# Fitting a nanobody to an acidic face of IscX

The starting design was a nanobody (VHH) that sat with CDR3 across an acidic, largely helical face of the Fe-S cluster assembly protein IscX from Thiofilum, with CDR1 alongside.

Target sequence: MGLKCRDKQDIAIELDEAHPELNPASIKNAQLRSLVLELDDFEDEPEKLTDKALEAIRKVWLDERGML

Starting nanobody: QVQLQESGGGLVQAGGSLRLSCAASGRSTGNYTMGWYRQAPGKERELVATINGGGSTNYADSVRGRFTIARDNAKNTVYLQMNSLNPEDTAVYYCNAGRQASKTLKVYDYWGQGTQVTVSS

This is the structural model for those sequences.
Amino acid sequence: MGLKCRDKQDIAIELDEAHPELNPASIKNAQLRSLVLELDDFEDEPEKLTDKALEAIRKVWLDERGML
Amino acid sequence: QVQLQESGGGLVQAGGSLRLSCAASGRSTGNYTMGWYRQAPGKERELVATINGGGSTNYADSVRGRFTIARDNAKNTVYLQMNSLNPEDTAVYYCNAGRQASKTLKVYDYWGQGTQVTVSS
Repeated sequence: MGLKCRDKQDIAIELDEAHPELNPASIKNAQLRSLVLELDDFEDEPEKLTDKALEAIRKVWLDERGML
Repeated sequence: QVQLQESGGGLVQAGGSLRLSCAASGRSTGNYTMGWYRQAPGKERELVATINGGGSTNYADSVRGRFTIARDNAKNTVYLQMNSLNPEDTAVYYCNAGRQASKTLKVYDYWGQGTQVTVSS
């Protein structure tokens, strides 16, 4: 069962576990997009990772990191 | 990488109290469910207490009313206050930090090395 762009909390958990050293607030959207596409579980169309979707993912990732 | 280090264990007489601490490092654990588990000689490891990211707690029936779990996210530390100890509380106490992805059901667990609590009669 693959992750879709709408699965923002699971994406954020996997980003947070894979990249404990990265600060979600300082990562540019281009890098964030690449990180999401590199998740083994991510199985959605890359074009759905719009700037709006990426900002939503960043916000949830900040929350998962305890930074909100 | 979450690293957990327990402290505060030791020898105490029945009826006494101890406070265990679990310091987390490597990253913030505020959104993890933190927990204390214990394992007595010859027994299975058992849940003692948990506290989730929102502050909700859960306790094993055997410790309810005697033990209190609390977390201090600013110090990235979780505590177990153990009161009215009896010899059956003797065990190695382990700290755990866990989270589970809701769709993939992946579980991420981190464990400390444990701290010995010995309650003499």

Numbering runs sequentially along each chain, with no antibody scheme applied. All structures and binding effects here were computed rather than measured.

In CDR3, Arg99, Lys103 and Lys106 formed salt bridges with target carboxylates, while Tyr108 and Tyr110 lay against target Glu17. From CDR1, Arg27 paired with target Asp16. Each round mutated the best design so far, called the reference.

## CDR3 along the acidic face

Round 1 tried S102T, and the binder was expected to bind about as tightly as before. Threonine kept both the hydroxyl and the backbone hydrogen bonding of serine to target Asp10, and its extra methyl group found no new partner. The starting design stayed the reference.

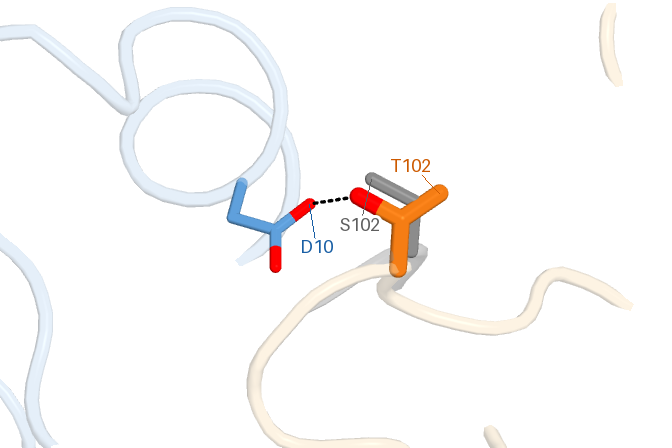
S102T beside target Asp10, with the old side chain in gray, the new one in orange and the target in blue. Here and below, any dashes link polar atoms that lie close in one sampled model; the text counts only contacts that most of the models share.

In round 2, R99N/S102T seemed to disfavor complex formation in the prediction. Arg99 had rested on target Ile13 and paired with target Glu64, whereas the variant could not be placed reliably. Since S102T alone was neutral, the likely cause was R99N, which removed both reach and positive charge. The pair was dropped.

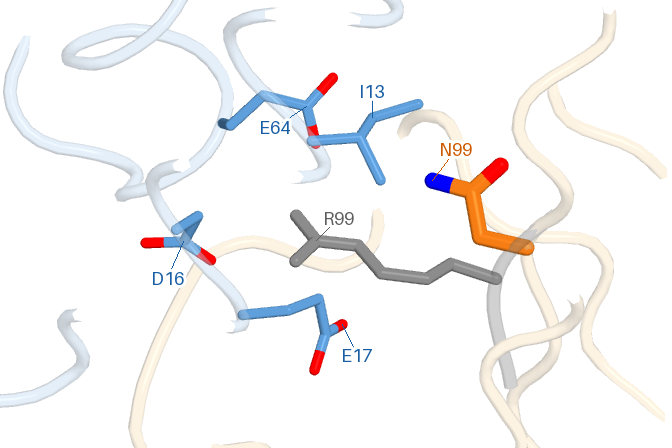
R99N with target Ile13, Asp16, Glu17 and Glu64.

Round 3 introduced T104R/Y110W, and binding was predicted to weaken. Thr104 had fitted against target Leu3 and Asp41, and Tyr110 had hydrogen-bonded to target Glu17. Both replacements were bulkier and may have crowded these sites, but without a dependable model of the complex, neither could be singled out. Neither was kept.

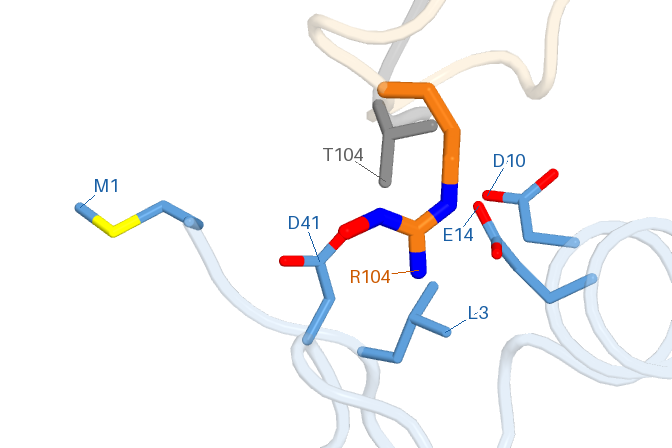
T104R with target Met1, Leu3, Asp10, Glu14 and Asp41.

## CDR1 and the target's C-terminal end

With S28L/Y32E in round 4, the computed affinity slipped. Ser28 had only grazed target Arg65 and Gly66, and Tyr32 had no stable partner. The variant's position on the target was uncertain, so the contacts did not explain the loss. The reference stood.

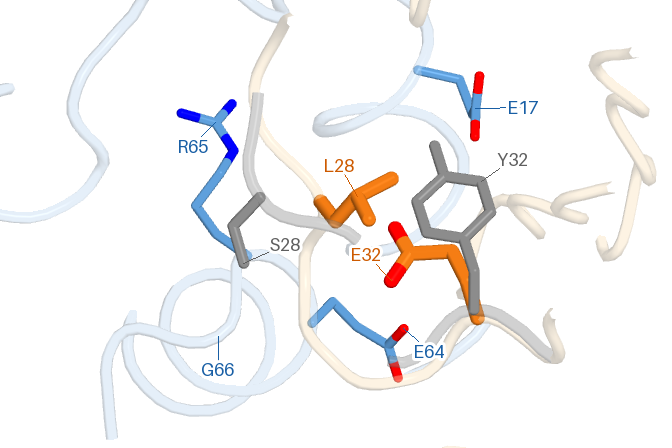
S28L/Y32E laid onto the earlier design's pose, with target Glu17, Glu64, Arg65 and Gly66.

The complex bearing S28P/G30K, in round 5, was predicted to be tighter than the reference complex. Pro28 settled against target Gly66, and Lys30 formed a salt bridge with target Asp63 where glycine had offered no lasting contact. In CDR3, Arg99 gained packing against target Asp16 and Ala101 against target Asp10, while target Glu14 traded its salt bridge with Lys106 for a hydrogen bond with Thr104. A stiffer loop and an added charge pair could both have helped, and the two mutations were carried forward together.

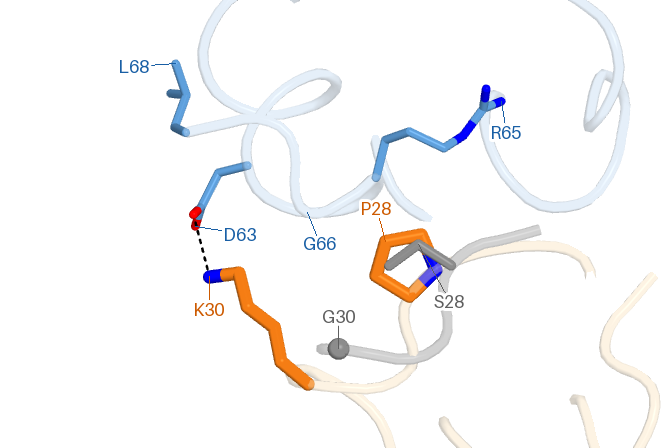
S28P/G30K with target Asp63, Arg65, Gly66 and Leu68.

## CDR3 around target Ile13 and Glu17

Round 6 made A101V, and modelled binding was better. Alanine had touched only target Asp10, whereas valine also reached target Ile13 and Glu14, one helical turn along. Its branched side chain probably filled the space among them well enough to outweigh a lost hydrogen bond from Ser102 to target Asp10. Val101 joined the reference.

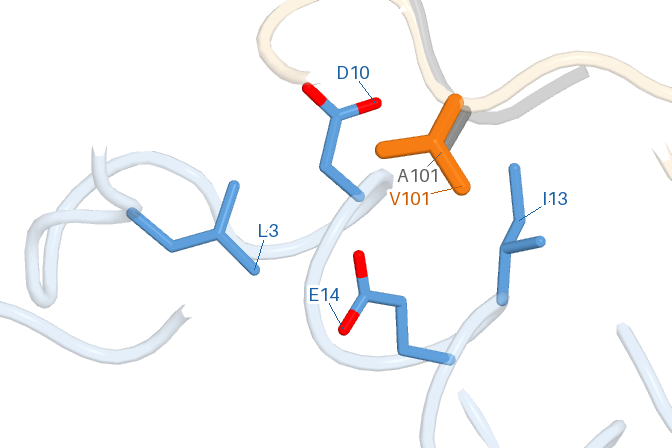
A101V with target Leu3, Asp10, Ile13 and Glu14.

With Y108K in round 7, the binder was expected to bind far less tightly. The tyrosine ring had covered target Ile13 and Glu17, and no convincing arrangement emerged for the variant. Lysine can look attractive beside an acidic helix, but its thin, flexible chain probably could not replace that broad surface. Tyr108 stayed.

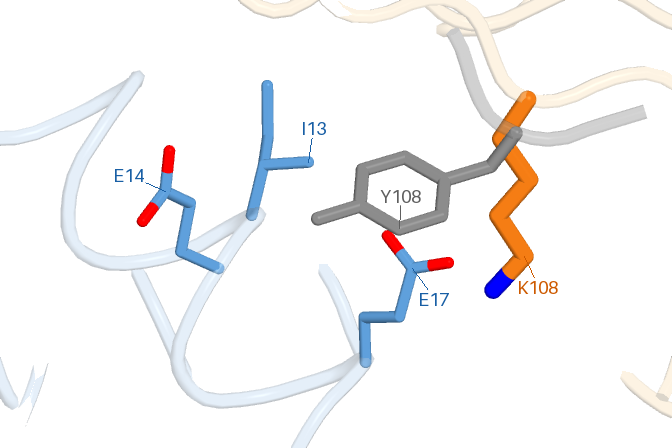
Y108K with target Ile13, Glu14 and Glu17.

In round 8, D109Q was predicted to favor complex formation. Neither side chain held a steady contact with the target. Elsewhere, binder Gln1 gained a hydrogen bond to the backbone of target Glu17 and Arg27 leaned on target Arg65, while some polar contacts to target Asp16 and Glu17 disappeared. That exchange gave no clear explanation, though removing a negative charge may have eased repulsion from this acidic protein. The mutation was kept.

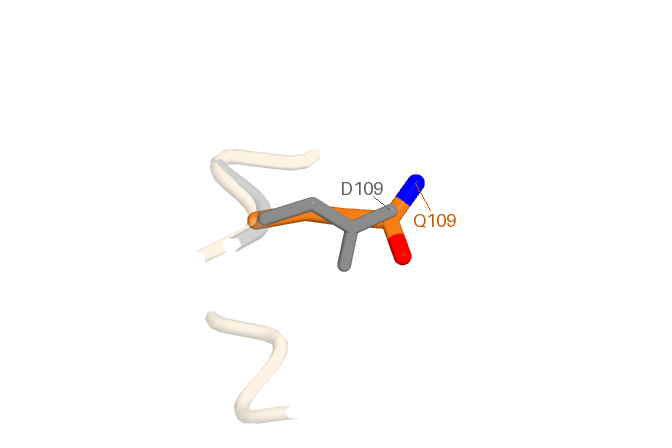
D109Q, with no target residue close enough to be drawn.

Round 9 introduced Y108L, and binding was predicted to weaken sharply. Leucine still touched target Glu17 but lost target Ile13, and a restored hydrogen bond from Ser102 to target Asp10 did not compensate. Taken with Y108K, this suggested that the site needed tyrosine's size and flat shape more than charge or hydrophobicity alone. The reference was unchanged.

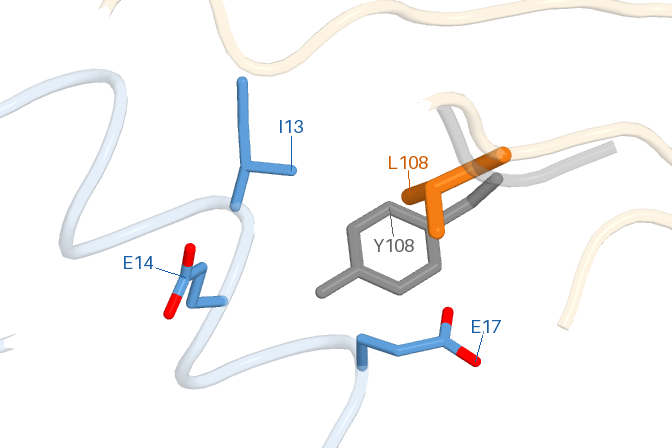
Y108L with target Ile13, Glu14 and Glu17.

With G98A/L105G in round 10, the computed affinity climbed. Neither position engaged the target steadily before or after, and Thr104 lost its packing against target Leu3, so the contacts did not account for the gain. Removing one glycine and adding another changes where a loop can bend, which may have suited the bound shape of CDR3. Both mutations entered the reference.

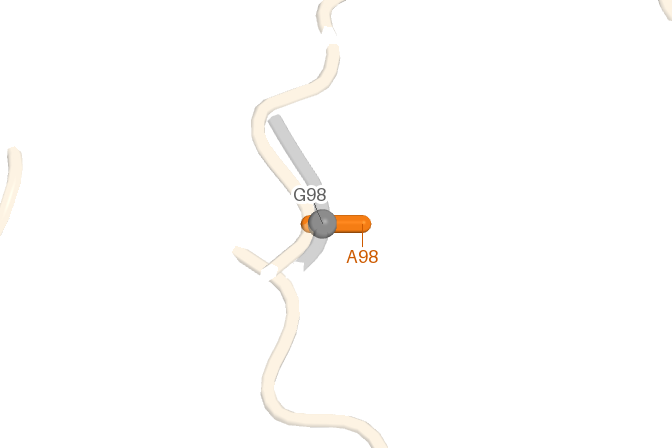
G98A, with no target residue near enough to be drawn.

## Where the two loops meet the target's helices

The complex bearing K30E, in round 11, was predicted to be looser. Lys30's salt bridge with target Asp63 was gone, and glutamate only brushed target Gly66. Pro28 also came away from target Arg65 and Gly66. New hydrogen bonds from binder Arg27, Asn31 and Tyr32 did not make up the difference, which pointed to a preference for positive charge opposite target Asp63. Lys30 was retained.

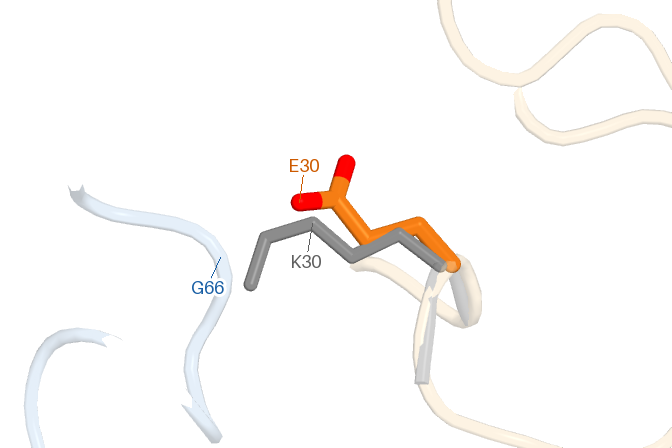
K30E near target Gly66, with the old binder laid onto the new pose.

Round 12 made R27Y, and modelled binding was far poorer. Despite lying near the like charge of target Arg65, Arg27 had formed a salt bridge with target Asp16 and a hydrogen bond to the backbone of target Pro20. Tyrosine lay against these same residues but made neither polar interaction. Packing alone was apparently a poor substitute, and the mutation was discarded.

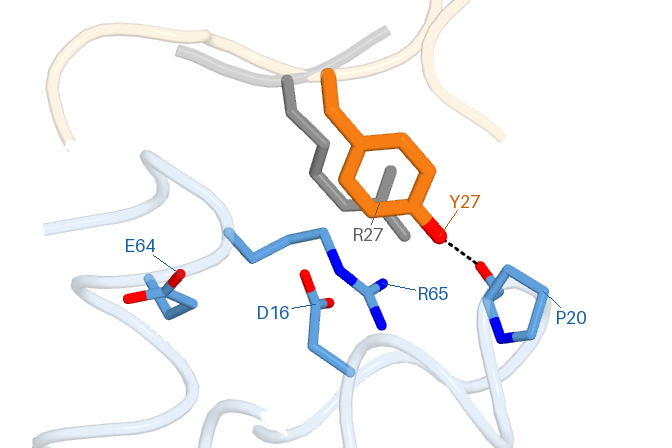
R27Y with target Asp16, Pro20, Glu64 and Arg65.

With R27H/Y108K in round 13, the binder was expected to bind much less tightly. His27 offered target Asp16 a hydrogen bond in place of the salt bridge. Lys108 paired with target Asp16 and Glu17, but gave up tyrosine's packing against target Ile13 and Glu14 and its hydrogen bond to the latter. New salt bridges were thus no guarantee of improvement. Y108K had already fared badly alone, leaving the share due to R27H unknown, and both were dropped.

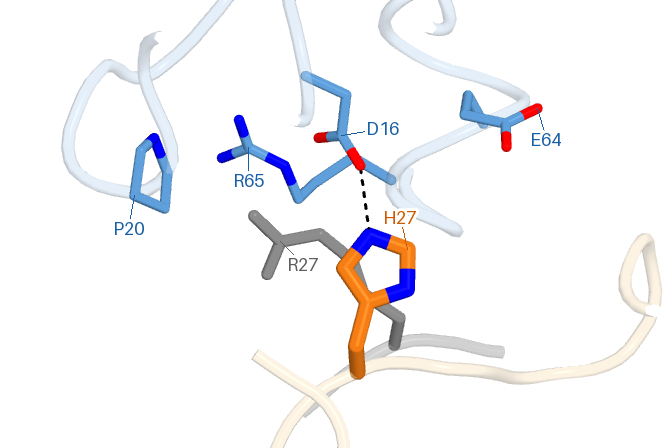
R27H with target Asp16, Pro20, Glu64 and Arg65.

In round 14, R99Y was predicted to strongly disfavor complex formation. Tyrosine kept contact with target Ile13 and hydrogen-bonded to target Asp10, but the salt bridge to target Glu64 vanished. Val101 also lost target Ile13, and Ser102 lost its backbone hydrogen bond to target Asp10. As in round 2, the missing charge probably mattered, and here the ring may also have displaced its neighbors. Arg99 stayed.

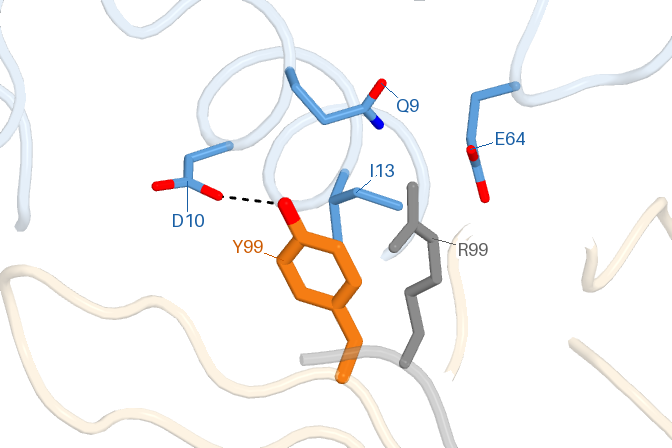
R99Y with target Gln9, Asp10, Ile13 and Glu64.

Round 15 introduced Y32D, and binding was predicted to improve. Tyr32 had only skimmed target Glu17, and aspartate made no lasting target contact, so the effect appeared indirect. Arg99 gained packing against target Asp16 and Glu17 and took over the salt bridge to target Asp16 from Arg27, which also moved away from target Arg65. The smaller, acidic residue may have let the two binder arginines rearrange. This variant became the reference.

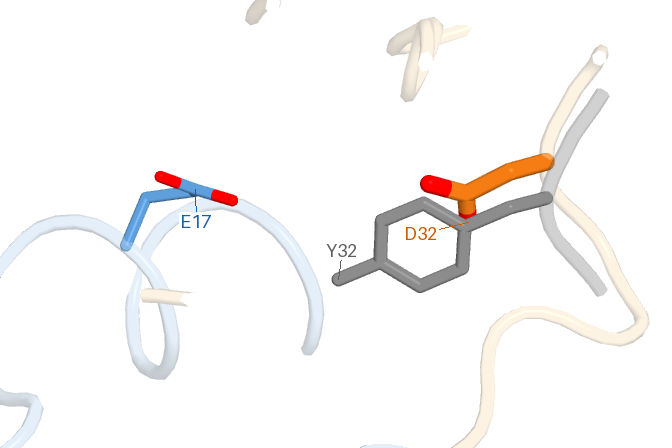
Y32D with target Glu17.

With Y108L/Y110R in round 16, the computed affinity fell steeply. Leu108 lost tyrosine's hydrogen bond and packing with target Glu14, while Arg110 exchanged a hydrogen bond and packing with target Glu17 for a salt bridge. The bridges from Lys30 to target Asp63 and from Arg99 to target Asp16 also disappeared. Y108L had been very costly alone, so this said little about Y110R itself. Both tyrosines were kept.

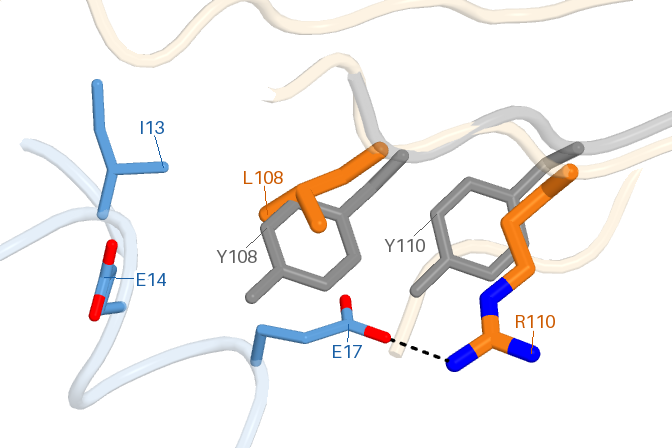
Y108L/Y110R with target Ile13, Glu14 and Glu17.

The complex bearing P28Q, in round 17, was predicted to be about as tight as the reference complex. Proline had rested on target Arg65 and Gly66. Glutamine lay against target Glu64 and Gly66 and made a backbone-to-backbone hydrogen bond with the former. The two arrangements seemed to be of similar value, and Pro28 remained.

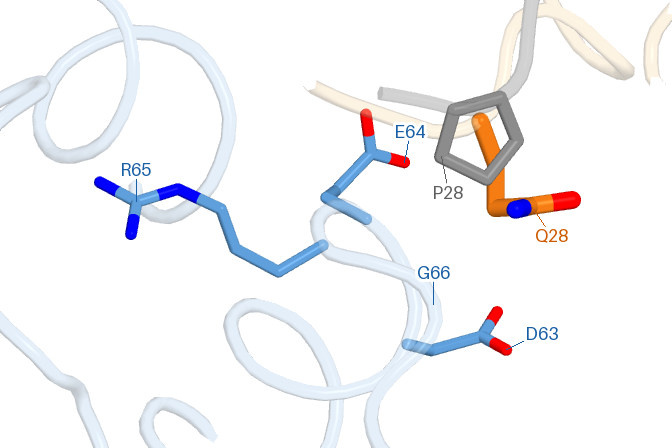
P28Q with target Asp63, Glu64, Arg65 and Gly66.

## The interface as a whole

The best design was the one from round 15, carrying S28P/G30K/Y32D/G98A/A101V/L105G/D109Q. It was predicted to bind far better than the start, and its interface was modelled with confidence.

Final nanobody: QVQLQESGGGLVQAGGSLRLSCAASGRPTKNDTMGWYRQAPGKERELVATINGGGSTNYADSVRGRFTIARDNAKNTVYLQMNSLNPEDTAVYYCNAARQVSKTGKVYQYWGQGTQVTVSS

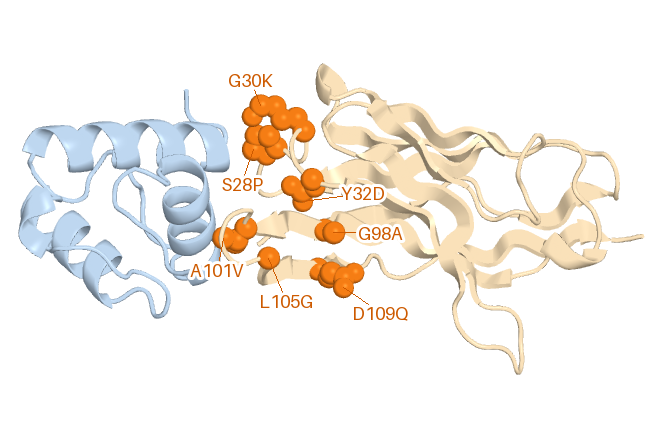
The whole final complex, with the target in pale blue, the binder in pale orange and the side chains that differ from the start as orange spheres.

The predictions favored long, positive side chains facing the target's carboxylates. In the final model, Arg99 lay across target Ile13 and bridged to target Asp16, Glu17 and Glu64, while Lys30 paired with target Asp63. Lys103 met target Asp7 and Lys106 met target Glu14 and Asp41, though neither of those two lysines was ever varied.

They also favored close packing along the target helix from Asp10 to Glu17, supplied by a small branched residue at binder position 101 and tyrosine at 108. Tyr110 and Thr104 added contacts, but were only changed alongside other residues. Binder position 102 accepted serine or threonine, and position 28 proline or glutamine. Positions without steady target contacts were worth exploring too, as Y32D, D109Q and G98A/L105G showed.

By these predictions, the changes to avoid were replacing Arg99 with a neutral residue, reversing the charge of Lys30, and putting tyrosine in place of Arg27 while it held target Asp16. Swapping Tyr108 for leucine or lysine was also heavily disfavored: even on this acidic surface, an added positive charge did not stand in for a well-seated aromatic ring.